# Shaping a nanobody against a cupin protein

The target, a cupin domain-containing protein from Fodinicola feengrottensis: MRFLDLPAAQGRQVDRFDSVGVTALGLVRTTYSVTTLRVQAGGLIGRHAATQPQLLVIIAGRGWTSGDDGARVAIEAGQAVFFEAGEEHETGSDTGLTALALESDDLPVRDL

The starting binder, a nanobody: EVQLVESGGGLVQAGGSLRLSCVASGITDDLIVMAWYRQPPGNERDWVATIVLGLAFYADSVKGRFTVSRDNAKNTLYLQMNSLEPEDTATYYCWDFLGMIWGQGTLVTVSS

This is the structural model for those sequences.
Amino acid sequence: MRFLDLPAAQGRQVDRFDSVGVTALGLVRTTYSVTTLRVQAGGLIGRHAATQPQLLVIIAGRGWTSGDDGARVAIEAGQAVFFEAGEEHETGSDTGLTALALESDDLPVRDL
Amino acid sequence: EVQLVESGGGLVQAGGSLRLSCVASGITDDLIVMAWYRQPPGNERDWVATIVLGLAFYADSVKGRFTVSRDNAKNTLYLQMNSLEPEDTATYYCWDFLGMIWGQGTLVTVSS
């Protein structure tokens, strides 16, 4: 049995896509890339296209997200949002949120 | 298509424990992000916990008392509920985010 420390203070600030107040905490690579994203109050994960199918799972706090149409939809802990590959999206929070971003070509595309 | 069936609910006294099960069947290779929700009588469905590739996250109201685990060999998601309180009385539902499917629910009643 081995204990691993993942201290938040060693997270990387996210500067891509004109993001503001976002820290990436830990990256796990398997058949999925899993990134913990901490968005501070007033923070923004700037608009960009998903390079792979992405499931954004909200685990703390609340905020908003928007897809290709730009319309903001409220999100909070316990919710998740699916973005298709190539879909432009943007996520922000007035009060802060923490999310897990799961990315993989193996995520199923939704058929309706 | 995945199907989810919850079980293990029942009547328990305050301070007691129960373990709920959610058995998944059908096409189960998409069970990457799953959750437990609960619906108290006469109220809306509330988030309880989410599991992402073995990482568990909890609503504040259940932290320290409830534990989510998964047995991949049995395609079963568990919710261990300890130190139960009357406010935990609800129908408990299993949810698969990628399949967008609910189970049928299992009733937990916690008496004083």

Numbering runs sequentially along each chain, following no antibody scheme. All structures and binding effects here are computed rather than measured, and may be mistaken.

The target's strands offer a hydrophobic surface: binder V33 meets target L55 and V57, binder V52 meets target L100 and L102, and binder F57 meets target I59 and L100. The nanobody's framework Y37 and W47 engage target G78. In CDR3, binder F97 lies against target Q79 and A80, while binder L98 reaches the target loop carrying L107, P108 and R110.

Each mutant is built on and compared with the baseline, the best design so far. Mutations always name binder residues.

## 1. F97Y

Q: Is F97Y tolerated without loss of affinity?

A: Yes, and predicted affinity even improves. The ring stays against target Q79 and A80, giving up a backbone hydrogen bond to target R110 and gaining a bond to the backbone of target G78. The new hydroxyl plausibly anchors the ring. This mutant becomes the baseline.

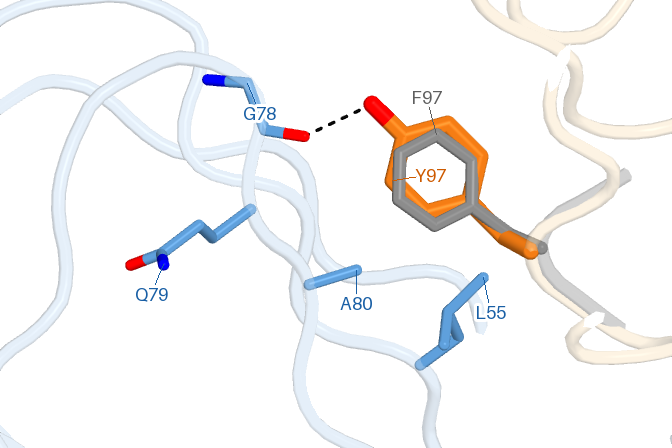
F97Y beside target L55, G78, Q79 and A80, with the old side chain gray, the new orange and target residues blue. Dashes in these pictures mark polar contacts in a single prediction; the text counts only contacts that most of the models share.

## 2. Y97R, G99E, M100L

Q: With Y97R, G99E and M100L, does the binder hold on as well as before?

A: No, it is predicted to hold on far less well. Binder Y97 bonded to target G78, binder G99 grazed target R110, and binder M100 met target L112. The mutant cannot be placed reliably, and no single CDR3 mutation can be blamed.

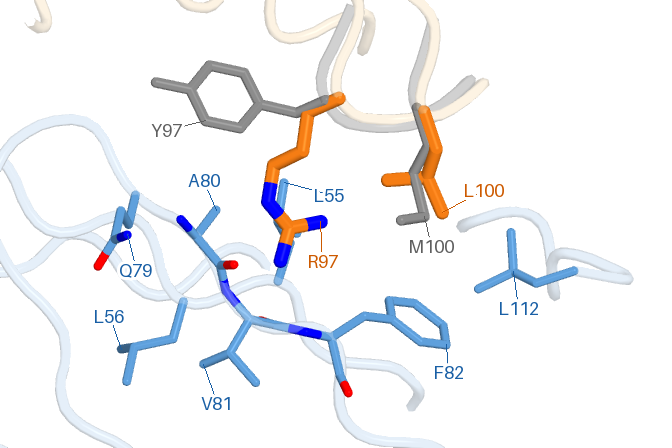
Y97R and M100L overlaid on the earlier pose, near target Q79, A80 and L112.

## 3. F57L, L98I

Q: Do F57L and L98I do anything to binding at all?

A: Yes, they weaken it in the prediction. CDR2's F57 covered target I59 and L100, and CDR3's L98 met target L55, L107 and P108. No dependable arrangement emerges afterwards. Both replacements are hydrophobic, which suggests that shape matters at one position or both.

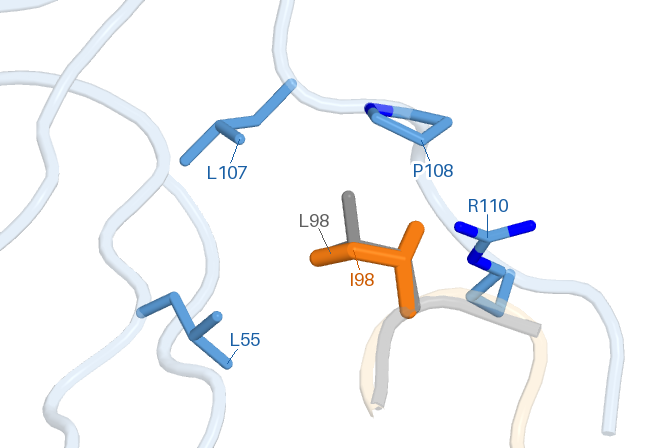
L98I overlaid on the earlier pose, near target L55, L107, P108 and R110.

## 4. L53I

Q: Is binding preserved in the L53I mutant?

A: Yes, predicted binding is essentially preserved. This CDR2 leucine only brushes target Y32 and V34, and isoleucine brushes V34 alone, so there is probably little at stake. The baseline keeps leucine.

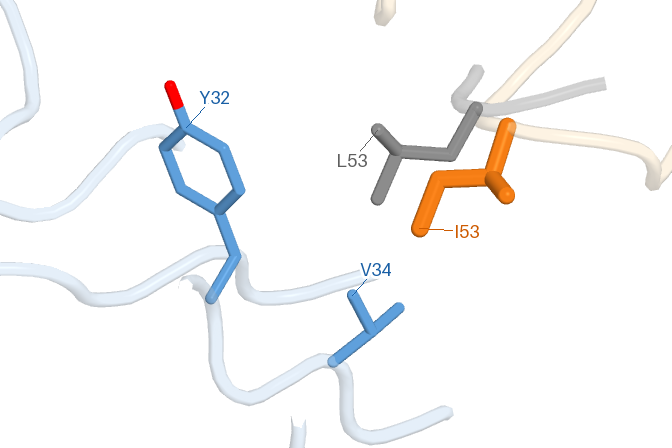
L53I beside target Y32 and V34.

## 5. Y97S

Q: Is the Y97S mutant predicted to be the better binder?

A: No, it is predicted to be far worse. Tyrosine lay along target G78, Q79 and A80, whereas the mutant finds no convincing placement. Serine retains a hydroxyl, but lacks the ring and is probably too short to reach the same backbone partner.

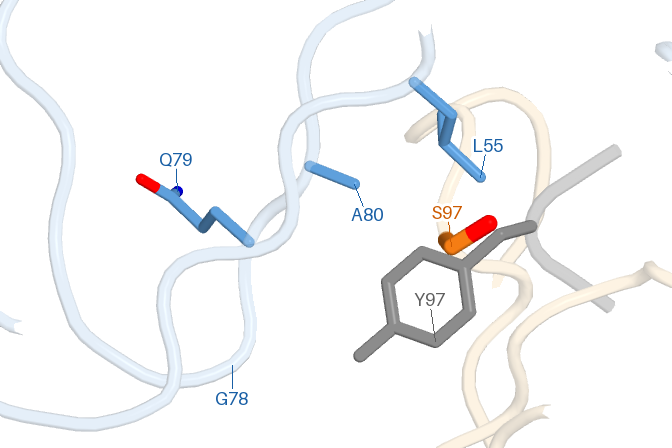
Y97S beside target G78, Q79 and A80.

## 6. V52T

Q: Might V52T make this a weaker binder?

A: Yes, a much weaker one, by prediction. This CDR2 valine rested on target L100; with threonine, the binding geometry becomes uncertain. The two are similar in shape, so the likely cost is a hydroxyl replacing a methyl against a hydrophobic surface.

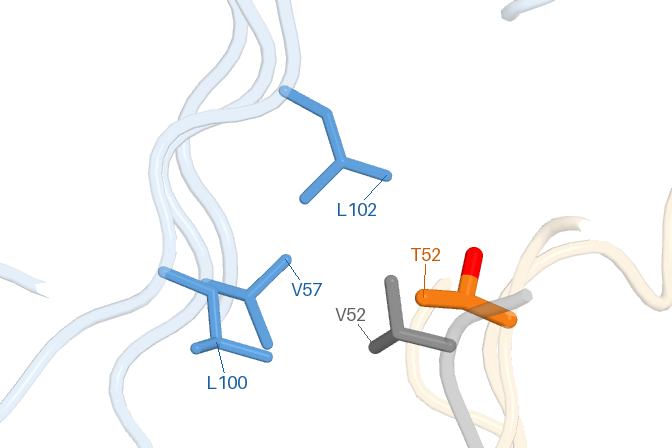
V52T beside target V57, L100 and L102.

## 7. L98E

Q: Is L98E tolerated without loss of affinity?

A: No, much of the predicted affinity is lost. Leucine touched target L55, L107 and P108, with a backbone hydrogen bond to target R110. The mutant's contacts cannot be trusted, but burying a carboxylate among those nonpolar side chains would probably be costly.

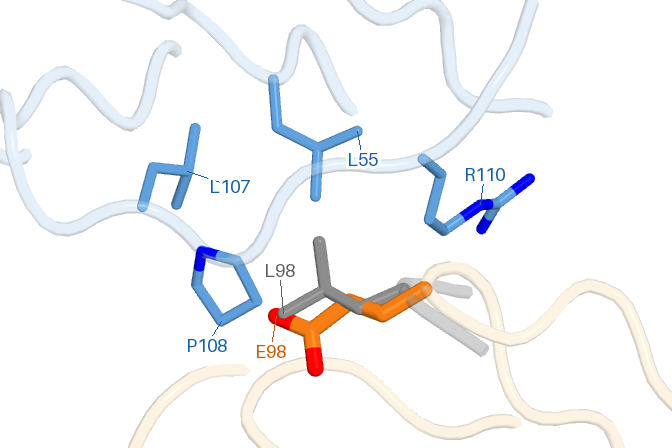
L98E beside target L55, L107, P108 and R110.

## 8. I32Y, V33W, Y58M

Q: Does the mutant with I32Y, V33W and Y58M still grip the target as well?

A: No, its modelled grip is far poorer. In CDR1, binder I32 met target Y32 and binder V33 met target L55, while CDR2's Y58 had no lasting contact. No clear binding mode remains. The larger rings may crowd the interface, though the three effects cannot be separated.

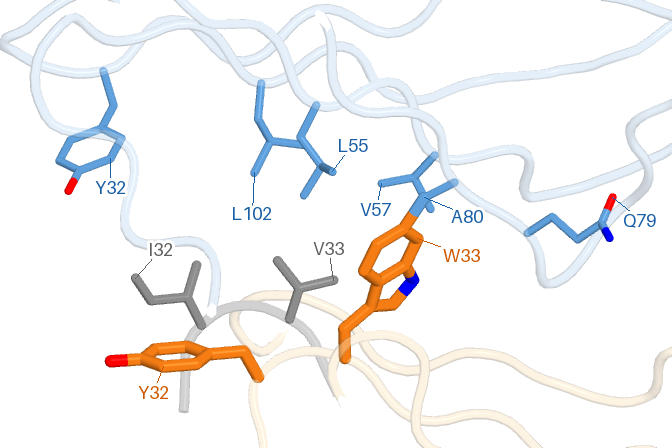
V33W and I32Y beside target Y32, L55, V57 and L102.

## 9. G99M, M100R

Q: Do G99M and M100R change binding at all?

A: Yes, they strengthen predicted binding. Binder M99 now leans on target R110, which glycine only grazed, and binder R100 keeps the contact with target L112. Binder L98 also gains a hydrogen bond joining its backbone to that of target R110. CDR3 seems to fit the loop more closely, though neither mutation can take sole credit. Both enter the baseline.

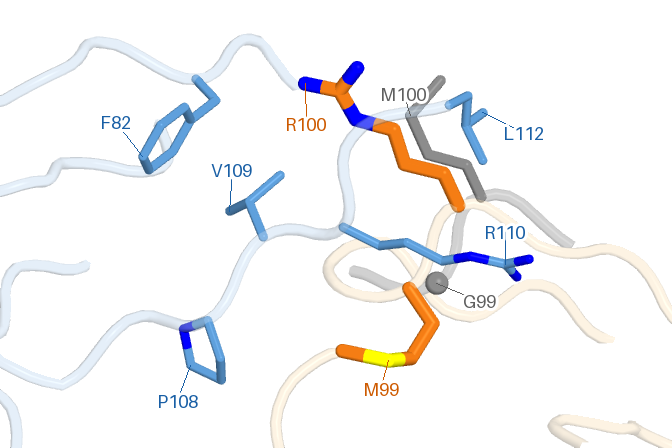
G99M and M100R beside target P108, V109, R110 and L112.

## 10. L98R

Q: Is binding preserved with L98R?

A: No, computed binding is greatly reduced. Leucine's contacts with target L107, P108 and R110 vanish, and arginine finds no stable partner. The binder shifts, touching target L102 while its Y97 leaves target V57. With both charges faring badly, position 98 appears to need a nonpolar side chain.

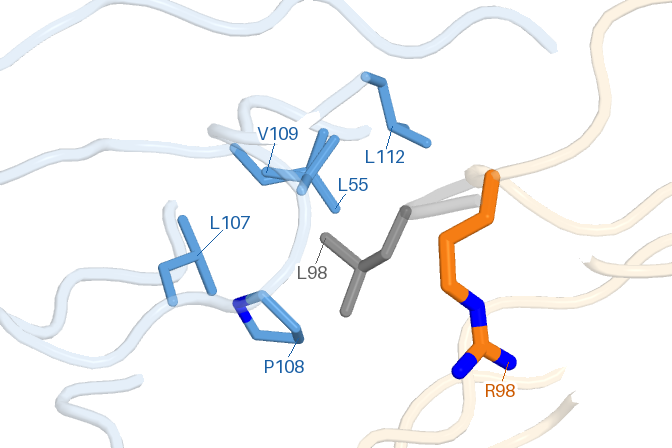
L98R beside target L55, L107 and P108.

## 11. G54E, L55M, A56T

Q: Do G54E, L55M and A56T give the better binder?

A: Yes, it is predicted to be better. None of these CDR2 positions had a persistent contact, but binder M55 now reaches target L6 and V34. Flexible methionine may extend the hydrophobic interface, although binder E54 and T56, still without steady partners, could help by shaping the loop. All three join the baseline.

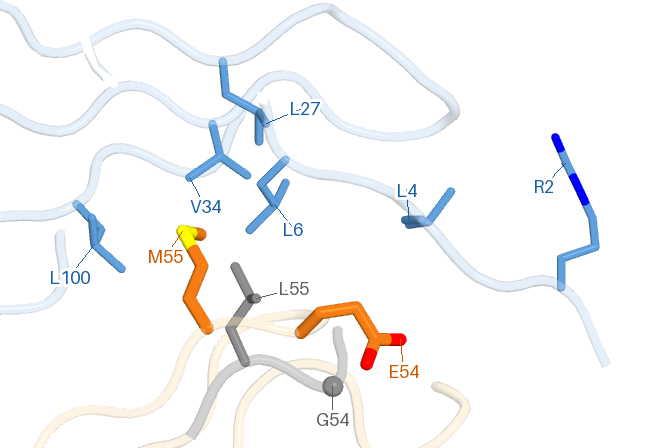
L55M and G54E beside target L4, L6, L27 and V34.

## 12. L53N, F57H

Q: Would L53N with F57H make a weaker binder?

A: Yes, it is expected to be far weaker. In this baseline, binder L53 rests on target V34 and binder F57 on target I59 and L100. The mutant has no well-defined position, perhaps because more polar side chains suit this greasy patch poorly.

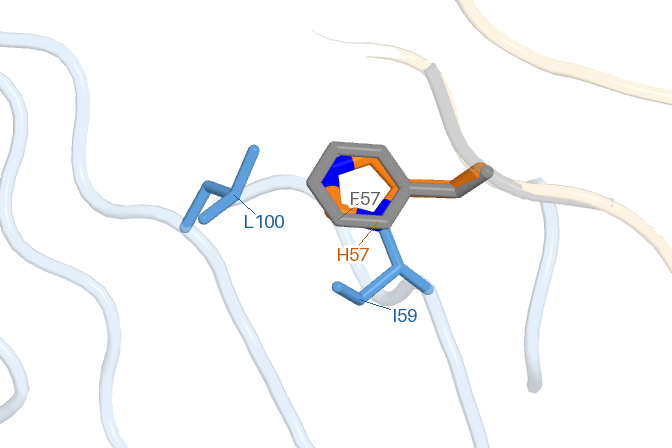
F57H overlaid on the earlier pose, near target I59 and L100.

## 13. Y97F, L98I, R100K

Q: Are Y97F, L98I and R100K tolerated together?

A: No, predicted affinity falls sharply. The binder moves: its F97 lacks the hydrogen bond to target G78, its I98 keeps target L107 and P108 but loses the backbone bond to target R110, and its K100 leaves target L112 and merely skims target D111. Conservative mutations can evidently disturb several contacts at once.

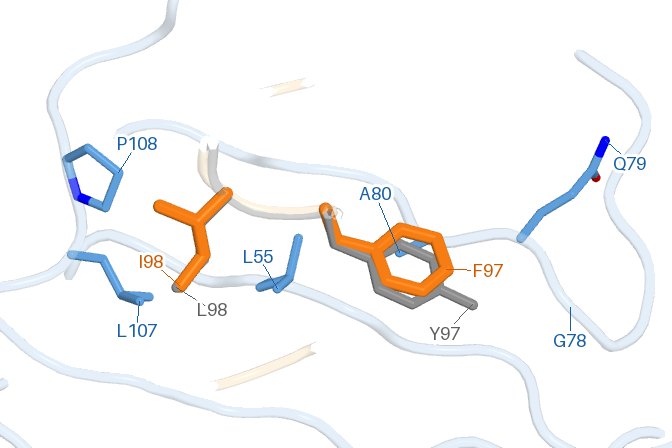
Y97F and L98I near target G78, A80, L107 and P108, with the old binder overlaid on the new pose.

## 14. D29R, F57I, Y97F

Q: With D29R, F57I and Y97F, does the binder hold on as well?

A: No, its predicted hold is far weaker. CDR1's D29 only brushed target P108, whereas binder F57 covered target I59 and L100 and binder Y97 bonded to target G78. Those two are the likelier causes, but the modelled complex is too uncertain to tell.

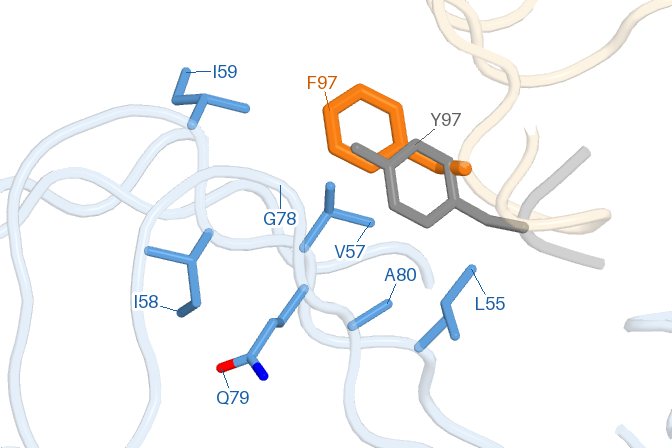
Y97F beside target V57, G78, Q79 and A80.

## 15. F57L

Q: Does F57L alone do anything to binding?

A: Yes, it greatly weakens predicted binding. Leucine keeps target I59 but loses target L100. The binder repositions, its V33 leaving target L55 and its L98 losing the backbone bond to target R110. Phenylalanine's broad ring seems to steady the whole interface.

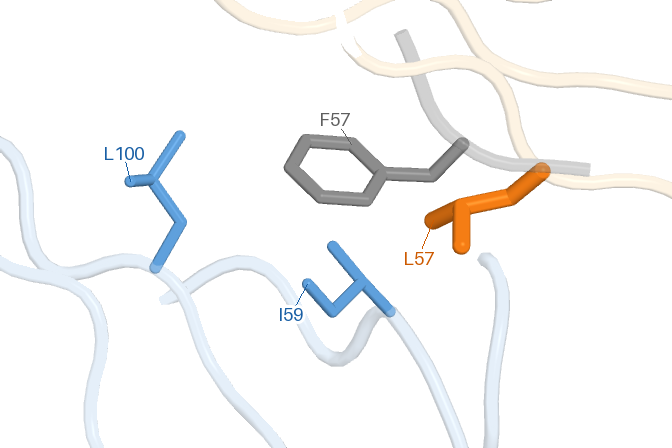
F57L beside target I59 and L100.

## 16. Y97F

Q: Is binding preserved with Y97F alone?

A: No, predicted binding is reduced. Phenylalanine touches target Q79 and A80, but loses target V57 and the hydrogen bond to target G78. Only the hydroxyl differs, which supports its role as an anchor.

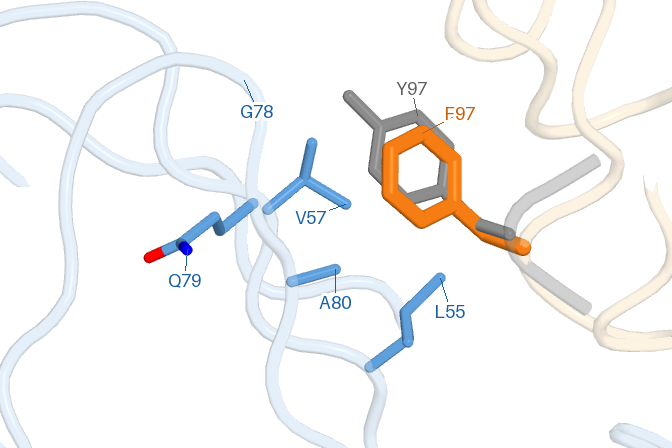
Y97F beside target V57, G78, Q79 and A80.

## What this target wants

The best design carries G54E, L55M, A56T, F97Y, G99M and M100R: EVQLVESGGGLVQAGGSLRLSCVASGITDDLIVMAWYRQPPGNERDWVATIVLEMTFYADSVKGRFTVSRDNAKNTLYLQMNSLEPEDTATYYCWDYLMRIWGQGTLVTVSS

It is predicted to bind far better than the start, with moderate confidence in the modelled interface.

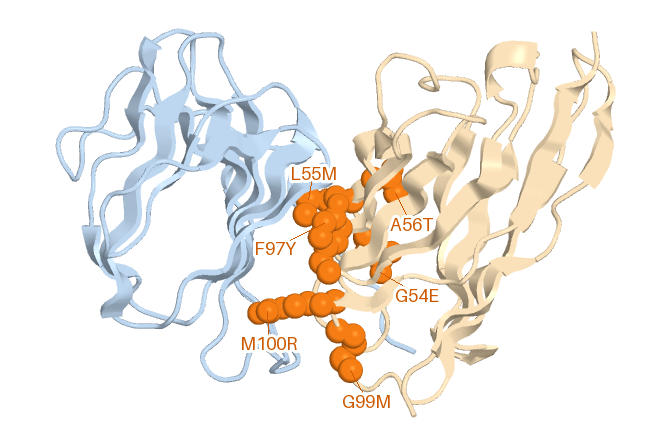
The final complex, with the target pale blue, the binder pale orange and mutated side chains as orange spheres.

The predictions favor a hydrophobic interface pinned by hydrogen bonds to the target's backbone. In CDR3, that means tyrosine at 97 to reach target G78, and leucine at 98 against target L107 and P108. In CDR2, it means nonpolar valine at 52 on target L100, and phenylalanine at 57 spanning target I59 and L100.

At the edges, the predictions favor binder M99 with R100 along the target's R110 loop, and binder M55, together with E54 and T56, near target L6 and V34. They argue against charge at binder position 98, polarity at 52, a smaller side chain at 57, and removing the ring or hydroxyl at 97. Bulky rings at binder 32 and 33 also look risky, though they appear only in combination.